Target, a chemotaxis phosphatase CheX-like domain-containing protein from Ferrimicrobium: MQMTQWSSALLDGIHSLEGGILPSLVGEPEIHDEGIPANLPGAWVGLVGDRLSLQLGLVAEFVTLELLTANMIGKRDNLTDLEITDAIAEVVNVIGGVAKRMVIEADPSLRSGLPMFLFGRLRVPTGTTSEVFRLSTALGELHLVSISDSSDEL

Starting design, an 89-residue minibinder: MEYDVEIRFADPDVNLDNEEAISFLKKMSKKMEKFKKKEKKKLRKQGKSEEEVEKQARKRVRKKYYKKYDEDDPVQQSLLYLIDFIEIE

Backbone model:
């Protein structure tokens, strides 16, 4: 599998949160490009500039997202929809921020949107590149999904 | 499990009706597709491969539509950044 311009930055983002906001991983992240988990809910953020773009999502079975939220905020049950939305959005936003900082010199125009929680079906537009980082944890499997595009070579 | 499209922002001050968000996305998708189709015709006349036509057309759409909303409405900006990635029925 061929790595993208974002791959190293995203791995740094994952590792920066491991053992804190994210639980410790069982083994290394598994990286693949064999299709995205298009029907899993989760949080997404877009980073768009003149040269680079990234759509970044953290998705999983909803129960896994609930468990992650509970772990992050130290609450054992009775999670609200807002608590889940906020927690998962924060994870994706932090990883996106790390990634943005690492590539900003290649595209100083990069801007981040607001993260949002999404239920629904997703697609990968023709001509874009996708990567999925499968994160195995005691709470379940998480998928960090990266969809990127570059109009020019760096 | 399949879901109907639902979009939630974490900020409680973002008062966005999901129906309005979907309507906005449908409206903009149609505009962007129309513009993209015109740009693809121009690019094909330049002799570019279909892969390059698609890539360059997407860049032109982004330049025309994403920067316009960048300063004025961060909610709409955030939706537009994801518009090509969300299946809307």

The site is a stretch of the target's β-sheet and the adjoining loops. The binder's first strand pairs with the sheet edge at target F117 and F119, while its third helix lies over a largely nonpolar patch around target V48, L114 and M116. Its second helix reaches toward target S53, T126 and D149, and its C-terminal tail runs along target R121 and R123. All structures here are modeled, and the effects on binding are estimates that no experiment has tested.

## Variant 1: E87→K

With E87→K, the binder is predicted to bind worse than the starting design. The glutamate forms a salt bridge with target R121, and their backbones share a hydrogen bond. Lysine loses both and puts a positive charge beside that arginine, so repulsion is a likely part of the cost. The start remains the working design, the best so far and the base for each new variant.

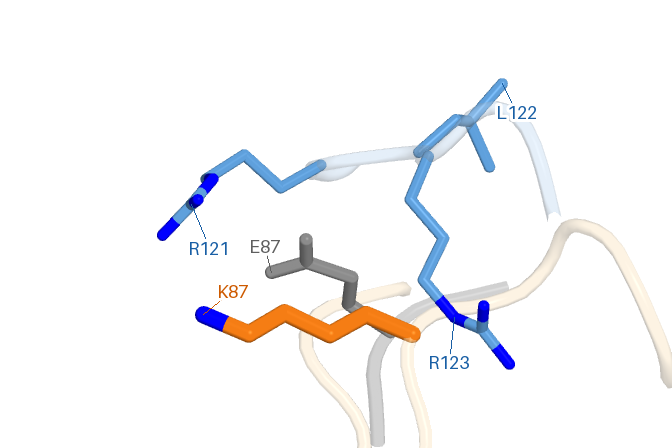
Binder E87→K, with the old side chain in gray, the new one in orange, and target R121, L122 and R123 in blue. In every panel, a dashed line is a polar contact in that particular model; the discussion ignores those that don't recur across predictions.

## Variant 2: R8→Y/K55→N/Y81→S

R8→Y/K55→N/Y81→S leaves predicted affinity about the same and is not kept. Binder Y8 gives up the salt bridge to target D81 but preserves the backbone pairing with target F117, and binder N55 still rests against target S151. Serine at 81 loses the tyrosine's packing on target G46, V48 and G113. New contacts from the third helix to target L114, M116 and L118 may compensate.

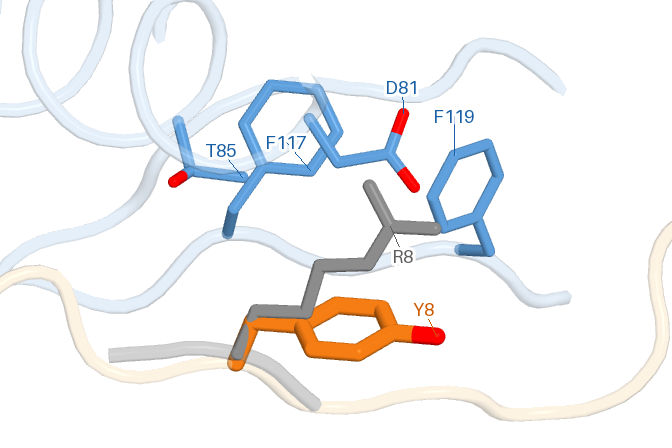
Binder R8→Y beside target D81, T85, F117 and F119.

## Variant 3: R62→V/Q77→N/D84→S

The combination R62→V/Q77→N/D84→S comes out far behind in the prediction. Binder R62 lies against target V48 and hydrogen-bonds to target S53, whereas the short valine makes no lasting contact. Serine at 84 loses the backbone hydrogen bond to target R123, and position 77 has little contact to lose. The missing hydrogen bonds are plausible causes, though their effects cannot be separated.

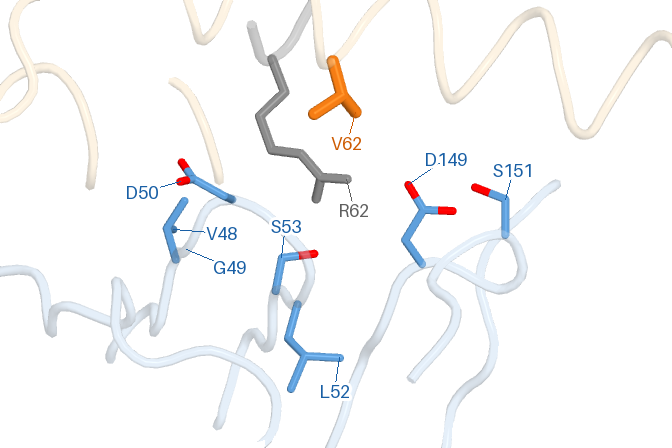
Binder R62→V near target V48, D50, S53 and D149.

## Variant 4: E87→R

E87→R is expected to give a weaker binder. As with lysine, the salt bridge and backbone hydrogen bond to target R121 disappear, leaving like charges close together. Binder D4 picks up a backbone bond to that arginine, apparently without making up the difference. Two basic residues with the same result suggest that this spot prefers an acid.

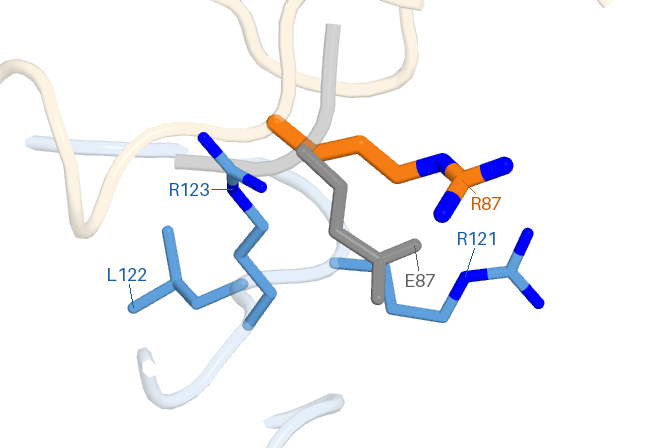
Binder E87→R alongside target R121, L122 and R123.

## Variant 5: V5→L

For V5→L, predicted affinity is higher, and this variant becomes the working design. Valine and leucine both only graze target F119 and G120. Elsewhere, binder P74 gains contact with target L114, while binder D70 loses its salt bridge to target R111. The contacts offer no clear explanation for the gain.

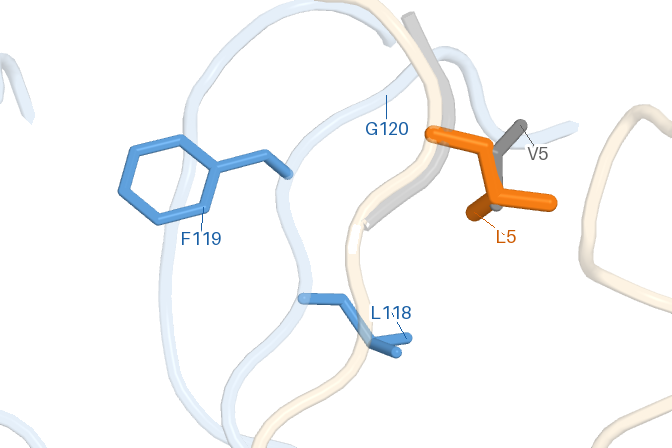
Binder V5→L next to target L118, F119 and G120.

## Variant 6: D84→P/F85→Y/I86→V

D84→P/F85→Y/I86→V comes out level with the working design in the prediction and is set aside. Binder P84 keeps the backbone hydrogen bond to target R123 and adds contact with target P125. Tyrosine at 85 sits against target Q55, P125 and I147 just as phenylalanine does, while the smaller valine at 86 largely lets go of target L118. The tail's backbone bonds survive, which fits the unchanged result.

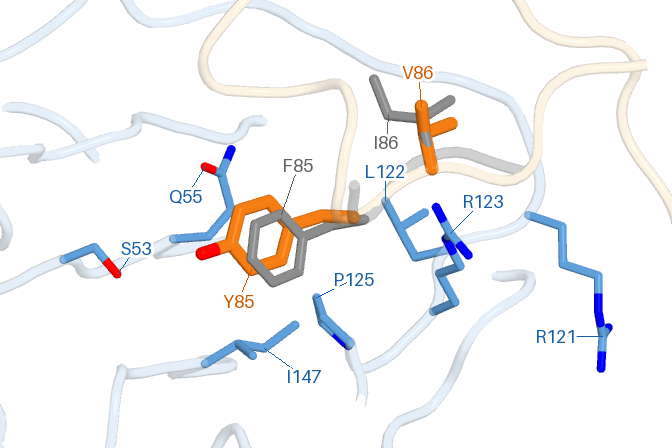
Binder F85→Y/I86→V among target Q55, R123, P125 and I147.

## Variant 7: E71→P

The E71→P variant is predicted to bind about as well as the working design, which stays in place. Either residue in this binder loop only brushes target R111, and no other contact changes. The glutamate's charge seems to contribute little, despite the nearby arginine.

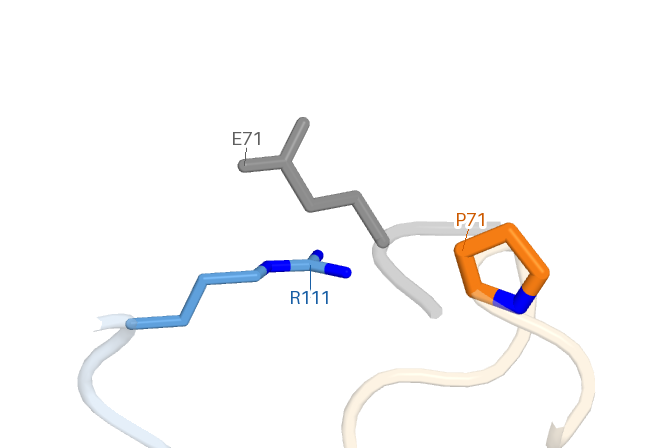
Binder E71→P near target R111.

## Variant 8: K55→I

K55→I makes no appreciable difference to predicted affinity and is not carried forward. In the working design, this second-helix lysine only skims target S150, and isoleucine is similarly marginal against target G127. A hydrophobic side chain probably gains little where it has so little surface to bury.

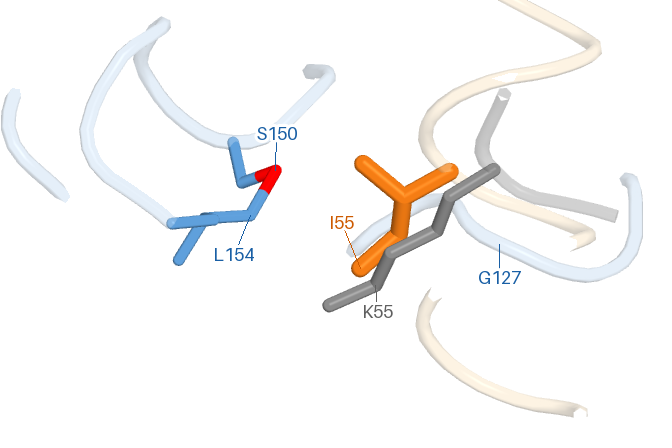
Binder K55→I with target G127, S150 and L154.

## Variant 9: F9→L/L82→W/D84→Y

With F9→L/L82→W/D84→Y, the design is expected to be a much weaker binder. Leucine at 9 loses the aromatic ring's packing on target L114 and M116. Tryptophan at 82 extends to target L118 and L122, and tyrosine at 84 exchanges the backbone bond to target R123 for a hydrogen bond to target D149.

Binder Y3 also comes away from target P41 and F119, and binder A10 from target T85. A looser hold around the first strand may outweigh the new contacts, but no single substitution can be blamed.

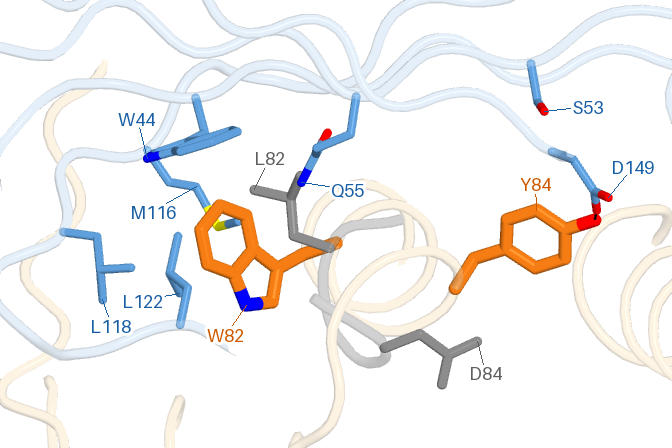
Binder L82→W/D84→Y amid target W44, Q55, M116, L118, L122 and D149.

## Variant 10: V61→A/F85→Y/I86→V

V61→A/F85→Y/I86→V comes out ahead in the prediction, and all three substitutions join L5 in the working design. Position 61 has no steady contact with the target before or after. Binder Y85 preserves the ring packing and the backbone bond to target R123. Binder V86 eases off target L118 as binder L82 takes up contact with it.

The same two tail substitutions give no gain in variant 6. Alanine at 61 might help the helices settle, or proline at 84 might mask a benefit there; the contacts do not decide between these readings.

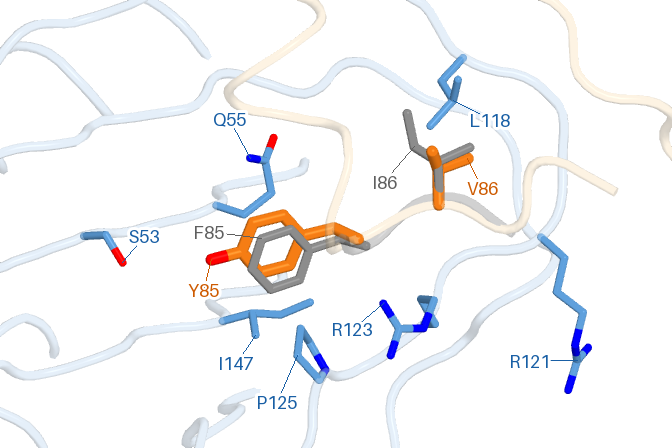
Binder F85→Y/I86→V beside target Q55, L118, R123, P125 and I147.

## Variant 11: F9→Q/D84→L/V86→N

After F9→Q/D84→L/V86→N, predicted affinity is much lower. Glutamine at 9 hydrogen-bonds to the backbone of target P115 but loses contact with target L114. The tail appears to shift: binder L84 leaves target R123 for the vicinity of target V48, and binder N86 bonds to target Q55. The new hydrogen bonds may be poor compensation for a lost aromatic contact and a displaced tail, since polar groups must shed water to form them.

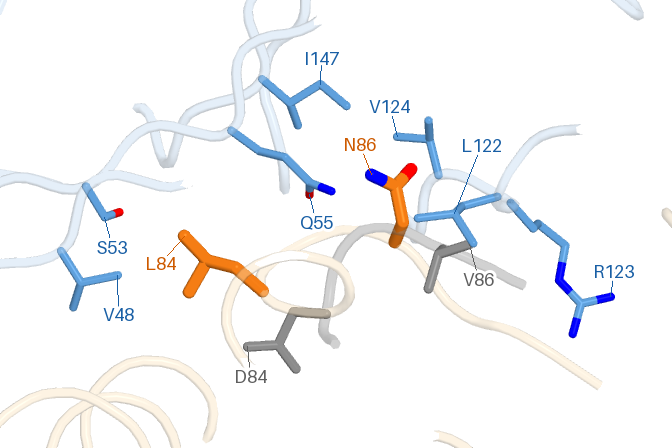
Binder D84→L/V86→N, with the old binder laid onto the new pose, near target V48, Q55, L122 and R123.

## Variant 12: L82→F

The single substitution L82→F is predicted to bind worse. Leucine sits on target M116 and L118. Phenylalanine keeps the first, leaves the second and spreads over target W44, V45, G46 and Q55. Touching more residues need not mean fitting better, and the rigid ring may be too bulky for the third helix to sit comfortably on the sheet.

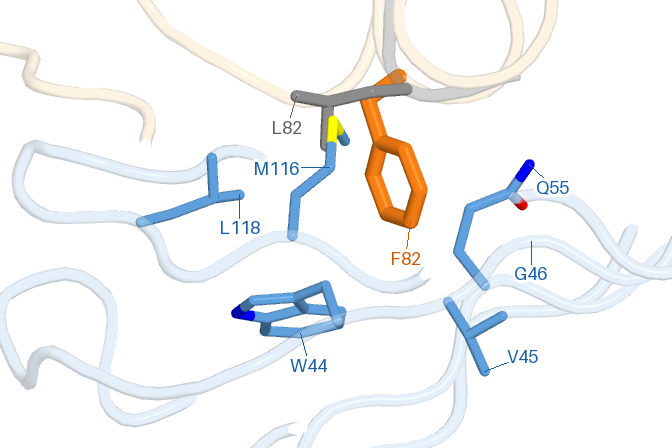
Binder L82→F with target W44, V45, G46, Q55, M116 and L118.

## Variant 13: E52→Y/S78→F/V86→A

E52→Y/S78→F/V86→A falls far behind in the prediction. No reliable bound arrangement emerges, so the new contacts cannot be read. In the working design, binder S78 nestles against target G113, L114 and M116 and hydrogen-bonds to the L114 backbone. Phenylalanine lacks the hydroxyl and needs much more room, making it a reasonable suspect. The other two may also contribute, as binder E52 touches target L154 and binder V86 lies at the fringe of the interface.

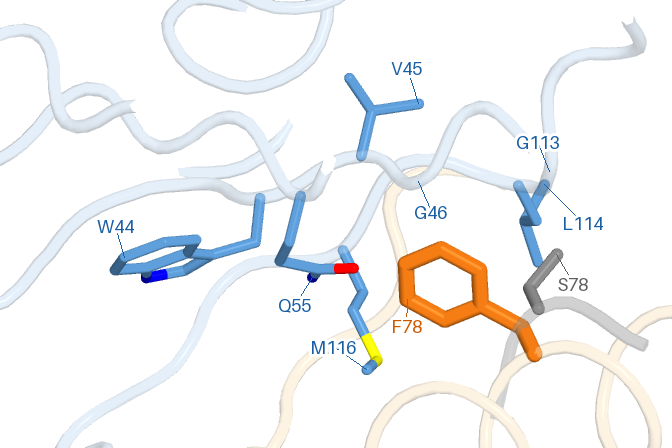
Binder S78→F with target residues including G113, L114 and M116.

## Variant 14: D84→E

D84→E lowers predicted affinity. Glutamate keeps both the charge and the backbone hydrogen bond to target R123, and binder K67 even gains a salt bridge to target D50. The contacts do not explain the loss, but a negative charge alone is evidently not enough at this position.

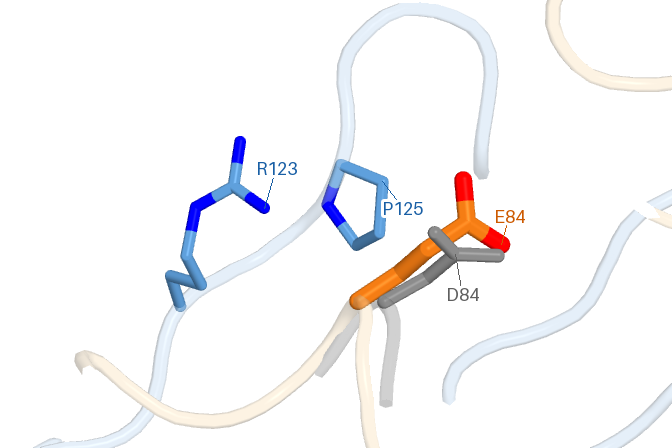
Binder D84→E next to target R123 and P125.

## Variant 15: D11→K

With D11→K, the design is expected to bind about equally well, so aspartate stays. Lysine turns a glancing contact with target L114 into closer packing, presumably through its aliphatic stem. The second helix gains hydrogen bonds to the backbone of target G127 and S150, but loses one to target S53 and brings binder E52 near the like-charged target D152. These shifts may cancel out.

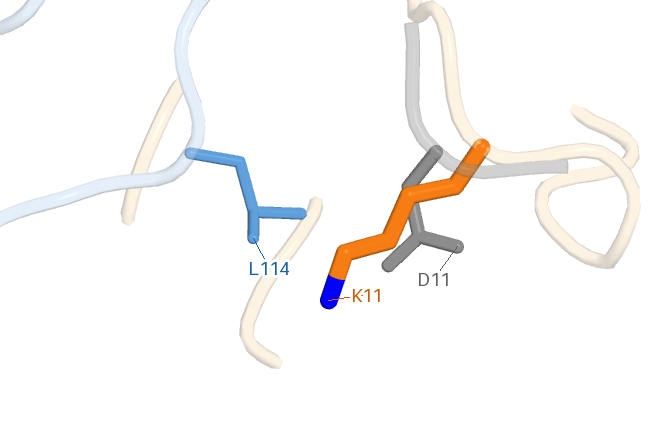
Binder D11→K beside target L114.

## Variant 16: K55→G

K55→G roughly ties with the working design in the prediction and is not adopted. Removing the side chain ends its contact with target G127, while binder V86 gains contact with target L118. Together with the isoleucine and asparagine variants, this suggests that the interface depends little on the side chain at 55.

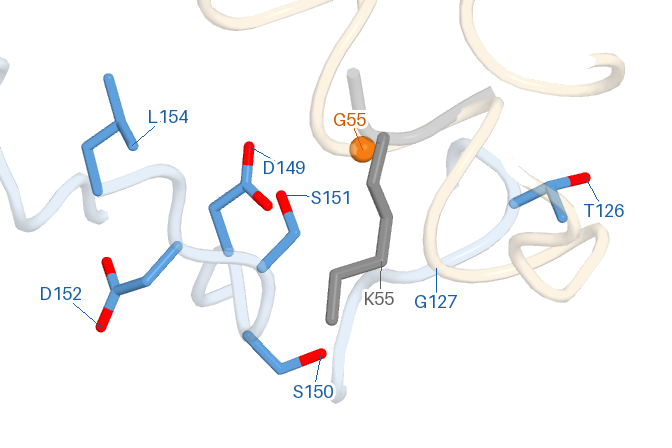
Binder K55→G near target T126, G127, S150 and L154.

## Variant 17: E6→R/E52→T/D84→L

The E6→R/E52→T/D84→L variant is predicted to bind worse. Arginine at 6 retains the packing and backbone pairing with target F119, while threonine at 52 loses target L154. Leucine at 84 again abandons target R123, this time settling on target V48. Binder Y3 and R8 also lose their packing on target F119, so the cost may be spread across the interface.

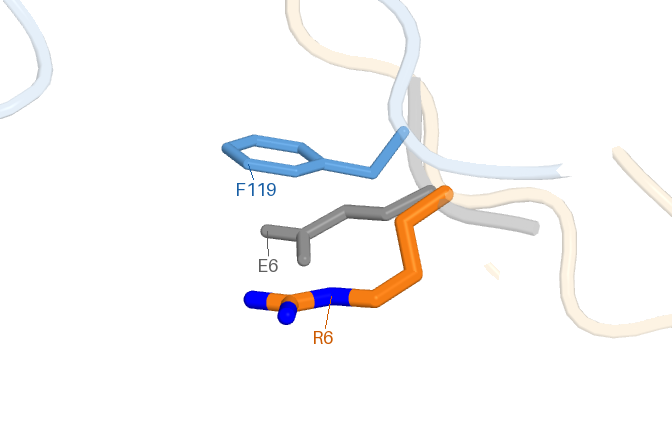
Binder E6→R against target F119.

## Variant 18: A10→N/K59→L/D84→M

A10→N/K59→L/D84→M is expected to make a weaker binder, leaving the working design unchanged. Alanine at 10 touches target T85 and D86, whereas asparagine keeps only the latter. Position 59 stays peripheral. Methionine at 84 trades the bond to target R123 for packing on target V48, much as leucine does. Such nonpolar side chains may draw the tail out of place, although neither is tested alone.

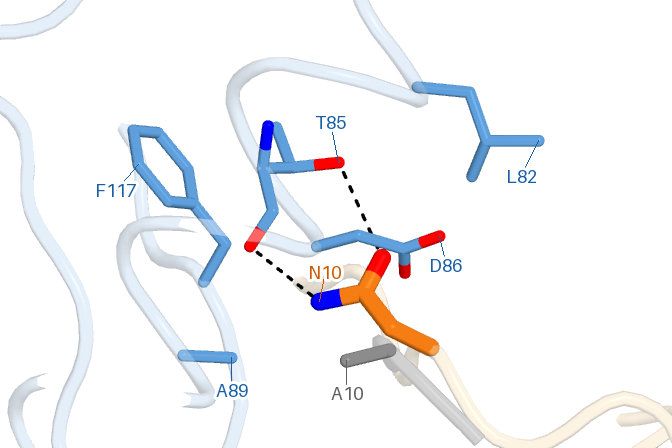
Binder A10→N with target L82, T85, D86, A89 and F117.

## The resulting design

The best design overall is variant 10, which carries V5→L/V61→A/F85→Y/I86→V. It is predicted to bind better than the start, and its interface is modeled with confidence.

Its sequence: MEYDLEIRFADPDVNLDNEEAISFLKKMSKKMEKFKKKEKKKLRKQGKSEEEVEKQARKRARKKYYKKYDEDDPVQQSLLYLIDYVEIE

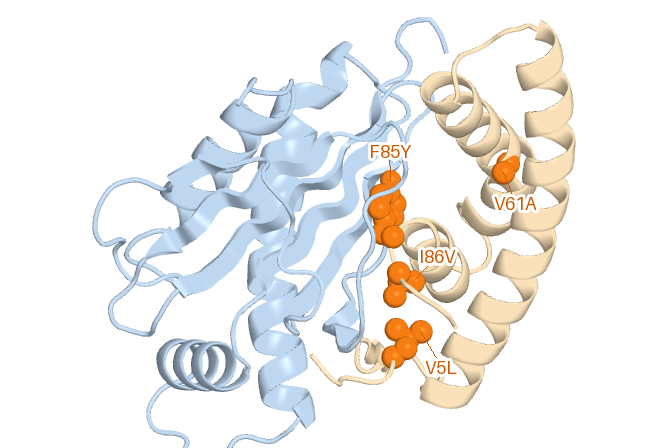
The whole final complex, with the target in pale blue, the binder in pale orange, and the side chains of V5→L/V61→A/F85→Y/I86→V as orange spheres.

The predictions favor a binder that pairs with the target's backbone in two places: binder positions 6 and 8 with target F119 and F117, and binder positions 84, 85 and 87 with target R123 and R121. The strand pairing survives changes of side chain, but the tail is more selective. It does best with glutamate at 87 facing target R121, an aromatic ring at 85 and aspartate at 84, where proline is the only replacement seen without a net loss.

Between these anchors, the favored design covers target L114, M116 and L118 with an aromatic F9, a small, hydrogen-bonding S78 and a medium-sized aliphatic L82. The long arginines at binder 58 and 62 reach target T126, S53 and D149. Support for positions 9, 62 and 78 comes only from combined substitutions, and 58 is never varied. Leucine is preferred over valine at binder 5, while binder 11, 55 and 71 tolerate the changes tried.

The predictions argue most directly against a positive charge at binder 87, phenylalanine at 82 and glutamate at 84. More tentatively, they disfavor bulk at 78, large hydrophobic residues at 84, and giving up the ring at 9 or the arginine at 62.